Researcher: The target is a serine/threonine protein kinase from Actinomycetes, possibly just one domain. Its sequence is: MYDVCMTNNVDENWIEYRRDGDHERLGWIAPEGERFTVIDVLGVPRETFADWVEAEQYLDKLGLAYLSEPYELCVDDEWIPVRIVNASPSEIQVKSEDYGAIDAPIRTWTLPFPKPSTLRRAK

The binder is a nanobody, numbered sequentially rather than by an antibody scheme. It starts as: QLQLVESGGGLVQAGGSLRLSCTASGSLSYVGWFRQGPGKEREFVASIWINTGKTYYVDSVKGRFTISRDNAKNTLYLQMNSLKSEDTAVYYCAAVDSSSDSNLLHWGKGTRVTVSS

Where does it sit?

Modeller: On a hydrophobic patch formed by target I15, P31, F36 and W52, bordered by acidic E12, E16 and E34. All structures and binding effects here are computed predictions, not experimental measurements. Each mutant is compared with the parent, the best design so far.

Researcher: Is the W49->F + V96->P + S102->V mutant a poorer binder than the parent?

Modeller: Yes, it is predicted to be far poorer. In the parent, W49 rests against target N13 and P31, V96 meets target I15, and S102 grazes target E16. The mutant has no reliable placement. Proline may distort the binding loop, but its effect isn't isolated.

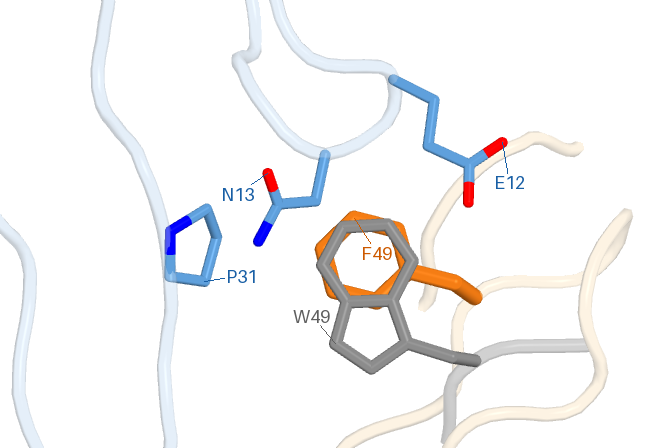
W49->F near target E12, N13 and P31, with the old side chain gray, the new one orange and target residues blue. These views use one predicted model apiece and draw its polar contacts as dashes; a bond that most other predictions lack is treated as absent in the text.

Researcher: Does Y30->N + S102->N bring about stronger binding?

Modeller: No, predicted binding weakens greatly. Binder Y30 covers target I15 and P31, which a small, polar asparagine probably cannot do. The mutant's own contacts remain uncertain.

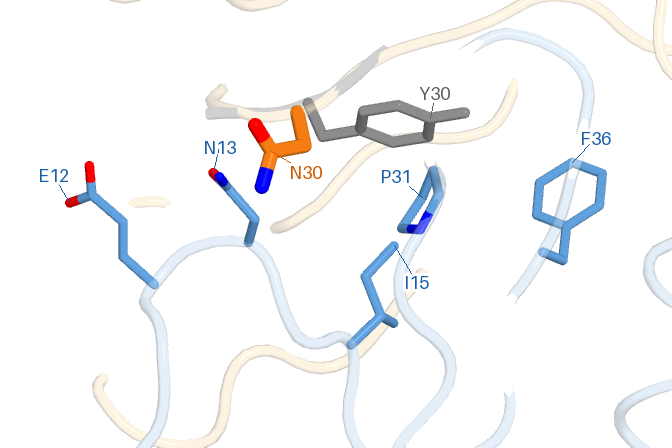
Y30->N overlaid on the parent's pose, near target E12, N13, I15, P31 and F36.

Researcher: True or false: with Y30->T + S47->I + L105->D, the nanobody no longer binds as well.

Modeller: True, it is predicted to bind far less well, with no convincing pose. Besides losing the Y30 ring, it puts a charge where binder L105 nestles against target I15 and W52, probably a costly burial. Binder S47 only brushes target G33.

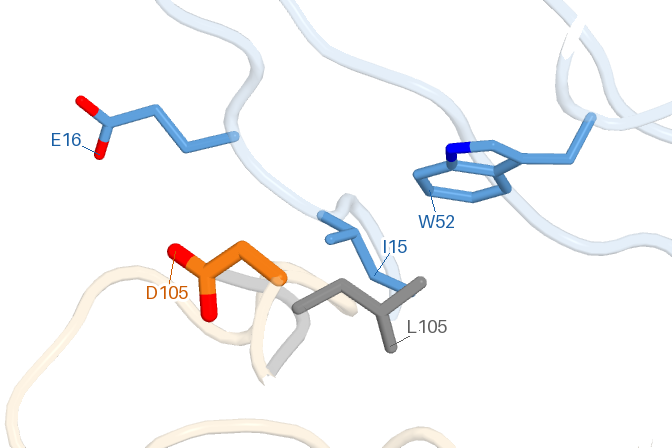
L105->D overlaid on the parent's pose, near target I15, E16 and W52.

Researcher: Would you expect W49->A + N103->K + L104->S to loosen the hold?

Modeller: Yes, the modelled hold loosens sharply. The parent's N103 hydrogen-bonds to the backbone of target E12, W14 and E16, and its L104 lies against target E16 and R18. No trustworthy pose emerges; shrinking both W49 and L104 plausibly removes too much packing surface.

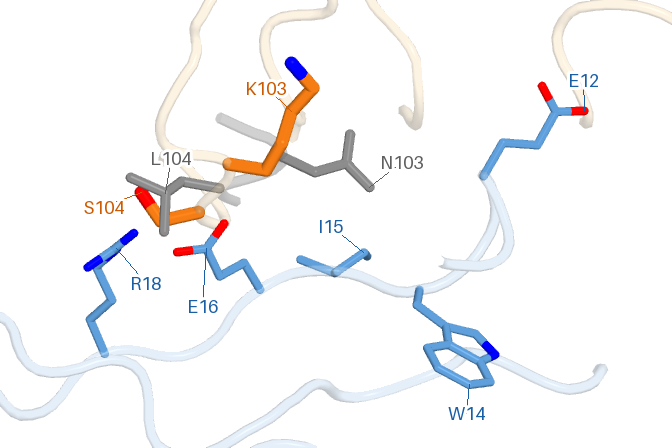
N103->K + L104->S near target E12, W14, I15, E16 and R18.

Researcher: What happens to affinity with W49->F + L104->V?

Modeller: Predicted affinity rises, and this becomes the parent. Binder F49 keeps an aromatic ring against target N13 and P31, while the shorter V104 only skims target I15 and E16. Valine may suit the extended backbone beside the target strand, but the contacts don't explain the gain.

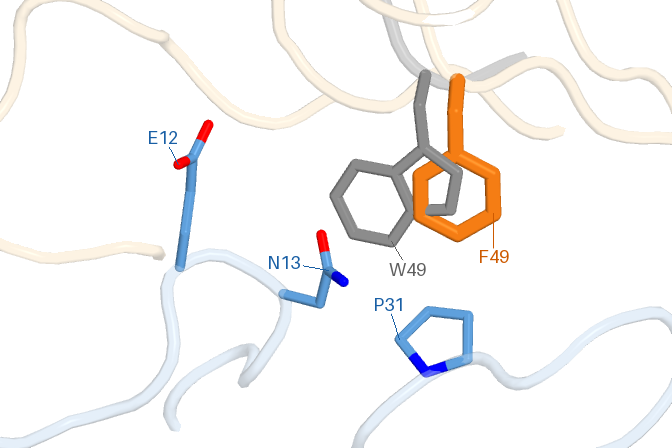
W49->F near target E12, N13 and P31.

Researcher: Is the F49->W + S102->T mutant a poorer binder than that parent?

Modeller: No, it is predicted to be better, and both replacements carry forward. Binder W49 meets the same target N13 and P31, while T102 sits against target E16, which serine only grazed. The added methyl group, the larger ring or both may improve the fit.

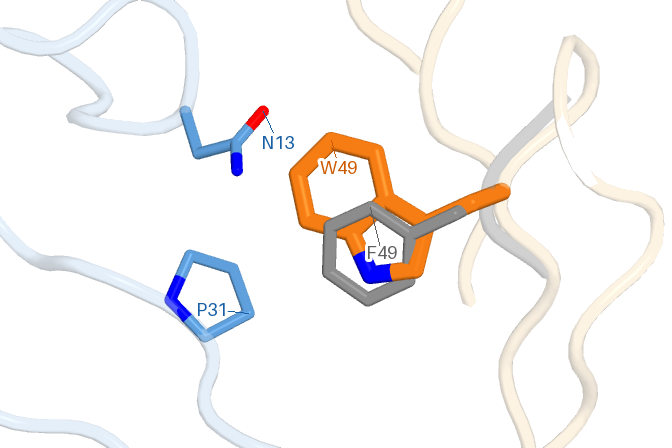
F49->W near target N13 and P31.

Researcher: Does Y30->L + V96->W + N103->K strengthen binding?

Modeller: No, computed binding is much weaker, and the mutant cannot be placed reliably. Binder Y30 and V96 both touch target I15, so tryptophan may crowd that spot. Lysine also cannot reproduce the hydrogen-bonding pattern of the binder's N103 amide.

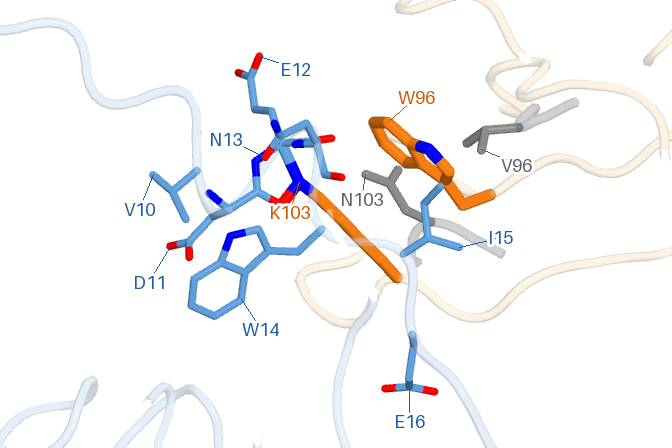
N103->K + V96->W near target residues V10 through E16.

Researcher: True or false: with Y56->Q + N103->Y, binding falls short of the parent's.

Modeller: True, far short in the prediction. The parent's Y56 lies on target G33 and E34. Glutamine gives up that flat ring, and tyrosine at binder position 103 may fit poorly against the target backbone, though there is no dependable pose to confirm either idea.

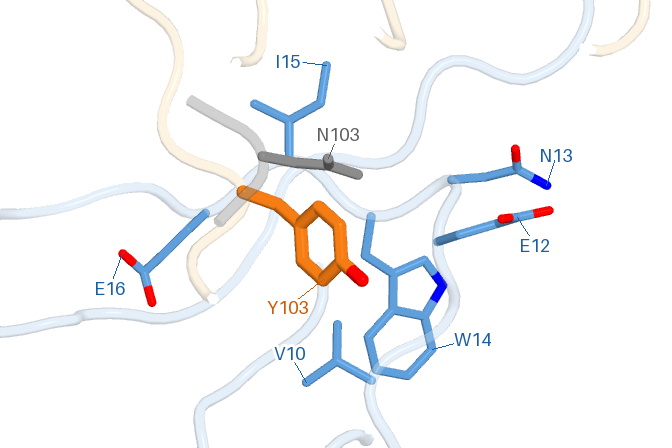
N103->Y near target V10 and E12 through E16.

Researcher: Would you expect Y56->N + N103->L + L105->G to loosen the hold?

Modeller: Yes, it is expected to loosen greatly, and the pose is unresolved. The binder loses its ring over target G33 and E34, its amide facing the target backbone, and its leucine against target I15 and W52. Any of these could matter.

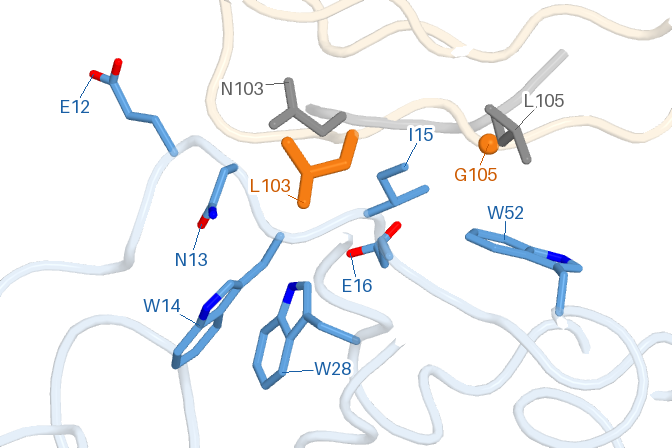
N103->L + L105->G near target E12 through E16, W28 and W52.

Researcher: What happens to affinity with V96->Y + V104->L?

Modeller: Predicted affinity falls steeply, leaving no clear binding arrangement. The starting binder accommodates L104, so suspicion falls more on the bulky tyrosine, where the compact V96 fits against target I15. That remains an inference.

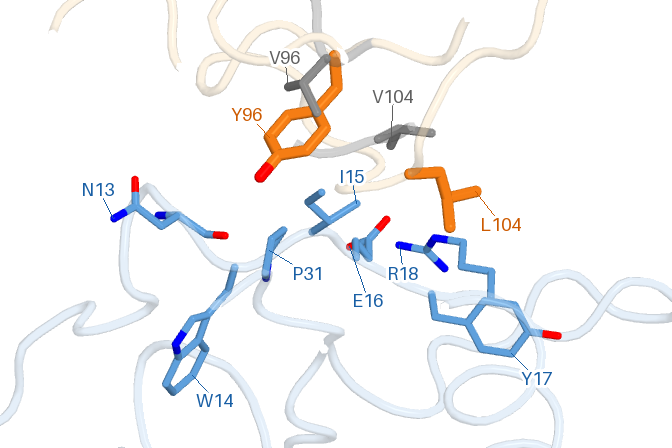
V104->L + V96->Y overlaid on the parent's pose, near target N13 through R18 and P31.

Researcher: Is the W49->F + N51->S + T102->D mutant a poorer binder?

Modeller: Yes, much poorer by prediction. Binder F49 still meets target N13 and P31, and binder position 51 makes no lasting contact before or after. However, D102 trades threonine's packing for a negative charge beside target E16, making repulsion a plausible cause.

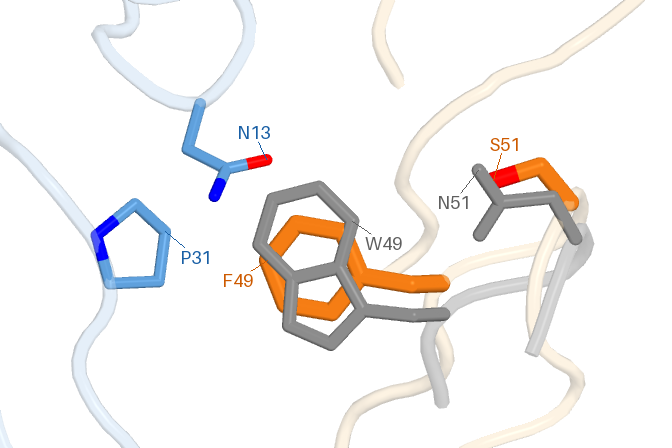
W49->F + N51->S, shown with target N13 and P31.

Researcher: Does S47->N + Y56->R bring about stronger binding?

Modeller: No, modelled binding weakens severely, with no credible placement. Arginine might seem suited to target E34, but the parent's Y56 lays a ring across target G33 and E34, and that shape may matter more than charge. Binder N47 might also crowd target G33.

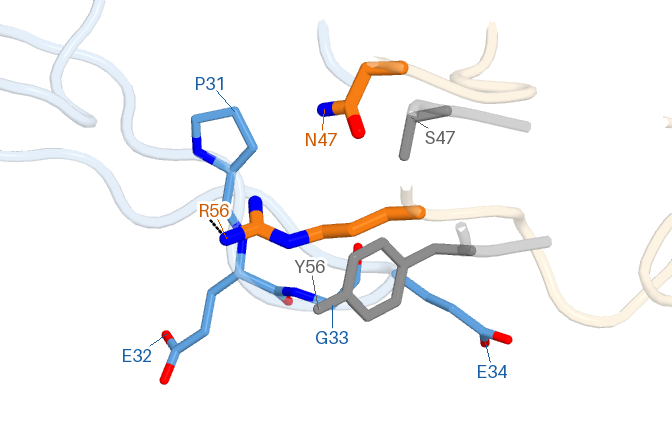
Y56->R + S47->N near target P31, E32, G33 and E34.

Researcher: True or false: with K54->N + Y56->F + N103->R, the nanobody no longer binds as well.

Modeller: False; it is predicted to bind better and becomes the parent. Binder R103 keeps the hydrogen bonds to the backbone of target E12 and E16, loses the one to W14, and now lies against E12. Its positive charge may suit this acidic stretch. Binder F56 still covers target G33 and E34, while position 54 has no stable contact either way.

Elsewhere, binder V104 settles against target E16, and binder E43 is no longer close to the like-charged target D51. No single replacement can take the credit.

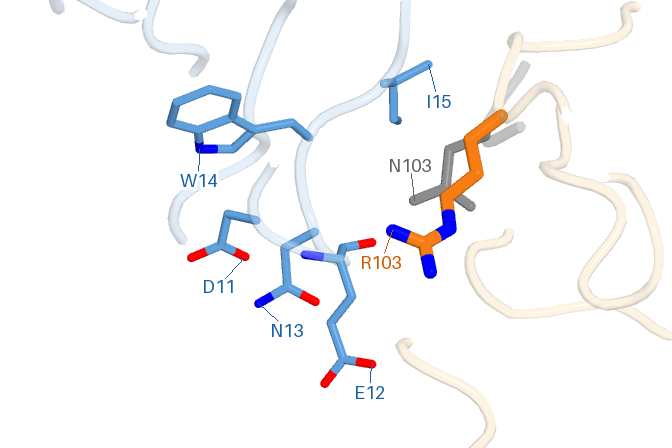
N103->R near target D11 through I15.

Researcher: Would you expect F56->D + V96->A + R103->Y to loosen the hold?

Modeller: Yes, the predicted hold is far looser, and the pose is uncertain. Judging from the parent, aspartate would swap a ring for a negative charge near target E34, alanine would cover less of target I15, and tyrosine would remove the positive charge beside target E12.

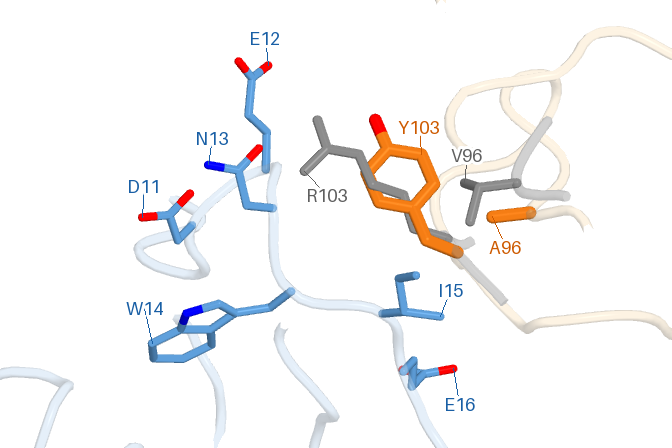
R103->Y + V96->A near target D11 through E16.

Researcher: What happens to affinity with F56->Y + S98->A + R103->N?

Modeller: Computed affinity falls sharply. Binder Y56 still covers target G33 and E34, and neither serine nor alanine at binder position 98 makes a persistent contact. Binder N103 regains the hydrogen bond to target W14 but loses arginine's packing against target E12. That may contribute, though these modest changes don't fully explain so large a drop.

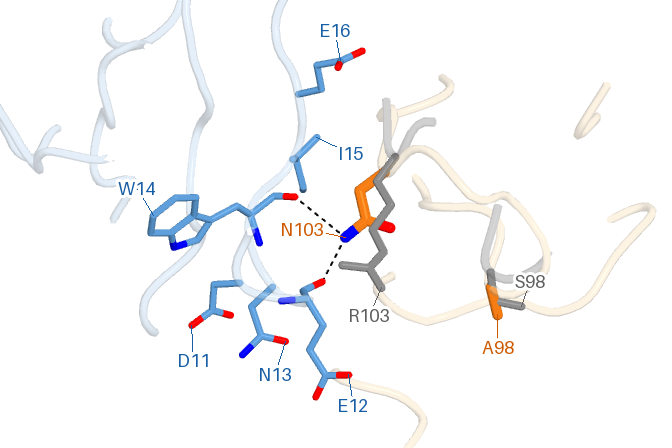
R103->N + S98->A, shown with target D11 through E16.

Researcher: Is the Y30->I + T102->Y + R103->K mutant a poorer binder?

Modeller: Yes, it is predicted to be far poorer, without a well-defined pose. Lysine keeps the charge near target E12 but lacks arginine's flat, hydrogen-bonding end. The binder also loses its ring over target I15 and P31 and gains bulk beside target E16, so the cause is ambiguous.

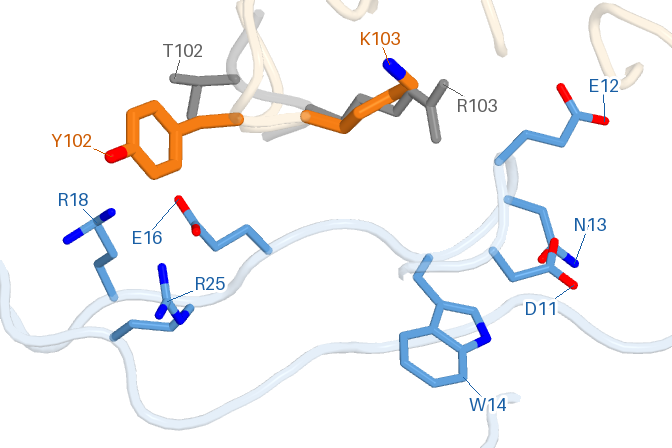
R103->K + T102->Y near target D11 through W14, E16, R18 and R25.

Researcher: Which design comes out best overall?

Modeller: The one carrying K54->N + Y56->F + S102->T + N103->R + L104->V. It is predicted to bind far better than the start, with moderate confidence in its interface. Its sequence is: QLQLVESGGGLVQAGGSLRLSCTASGSLSYVGWFRQGPGKEREFVASIWINTGNTFYVDSVKGRFTISRDNAKNTLYLQMNSLKSEDTAVYYCAAVDSSSDTRVLHWGKGTRVTVSS

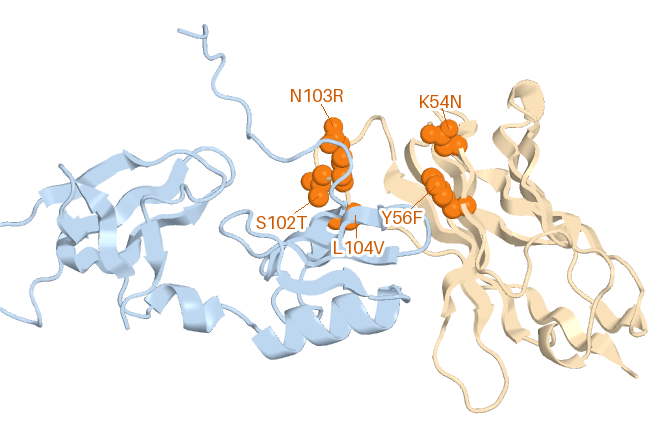
The final complex, with the target pale blue, the binder pale orange and side chains that differ from the start as orange spheres.

Researcher: What does this target want from a binder?

Modeller: The predictions favor hydrophobic cover for its central patch: binder Y30 and an aromatic residue at 49 over target P31, a compact V96 against target I15, and L105 against target I15 and W52. Binder F34, F44 and W107, never varied here, add packing around target F36 and W52.

At the acidic rim, they favor a combination of binder F56 over target G33 and E34, small branched T102 and V104 near target E16, and R103 hydrogen-bonding to the target backbone. Binder K62 also forms a salt bridge with target E34, and binder E41 hydrogen-bonds to target Q57.

They disfavor designs that lose the rings at binder positions 30, 49 or 56, replace V96, or put aspartate at 56, 102 or 105. Since every mutant combines replacements, each single-position preference is an inference.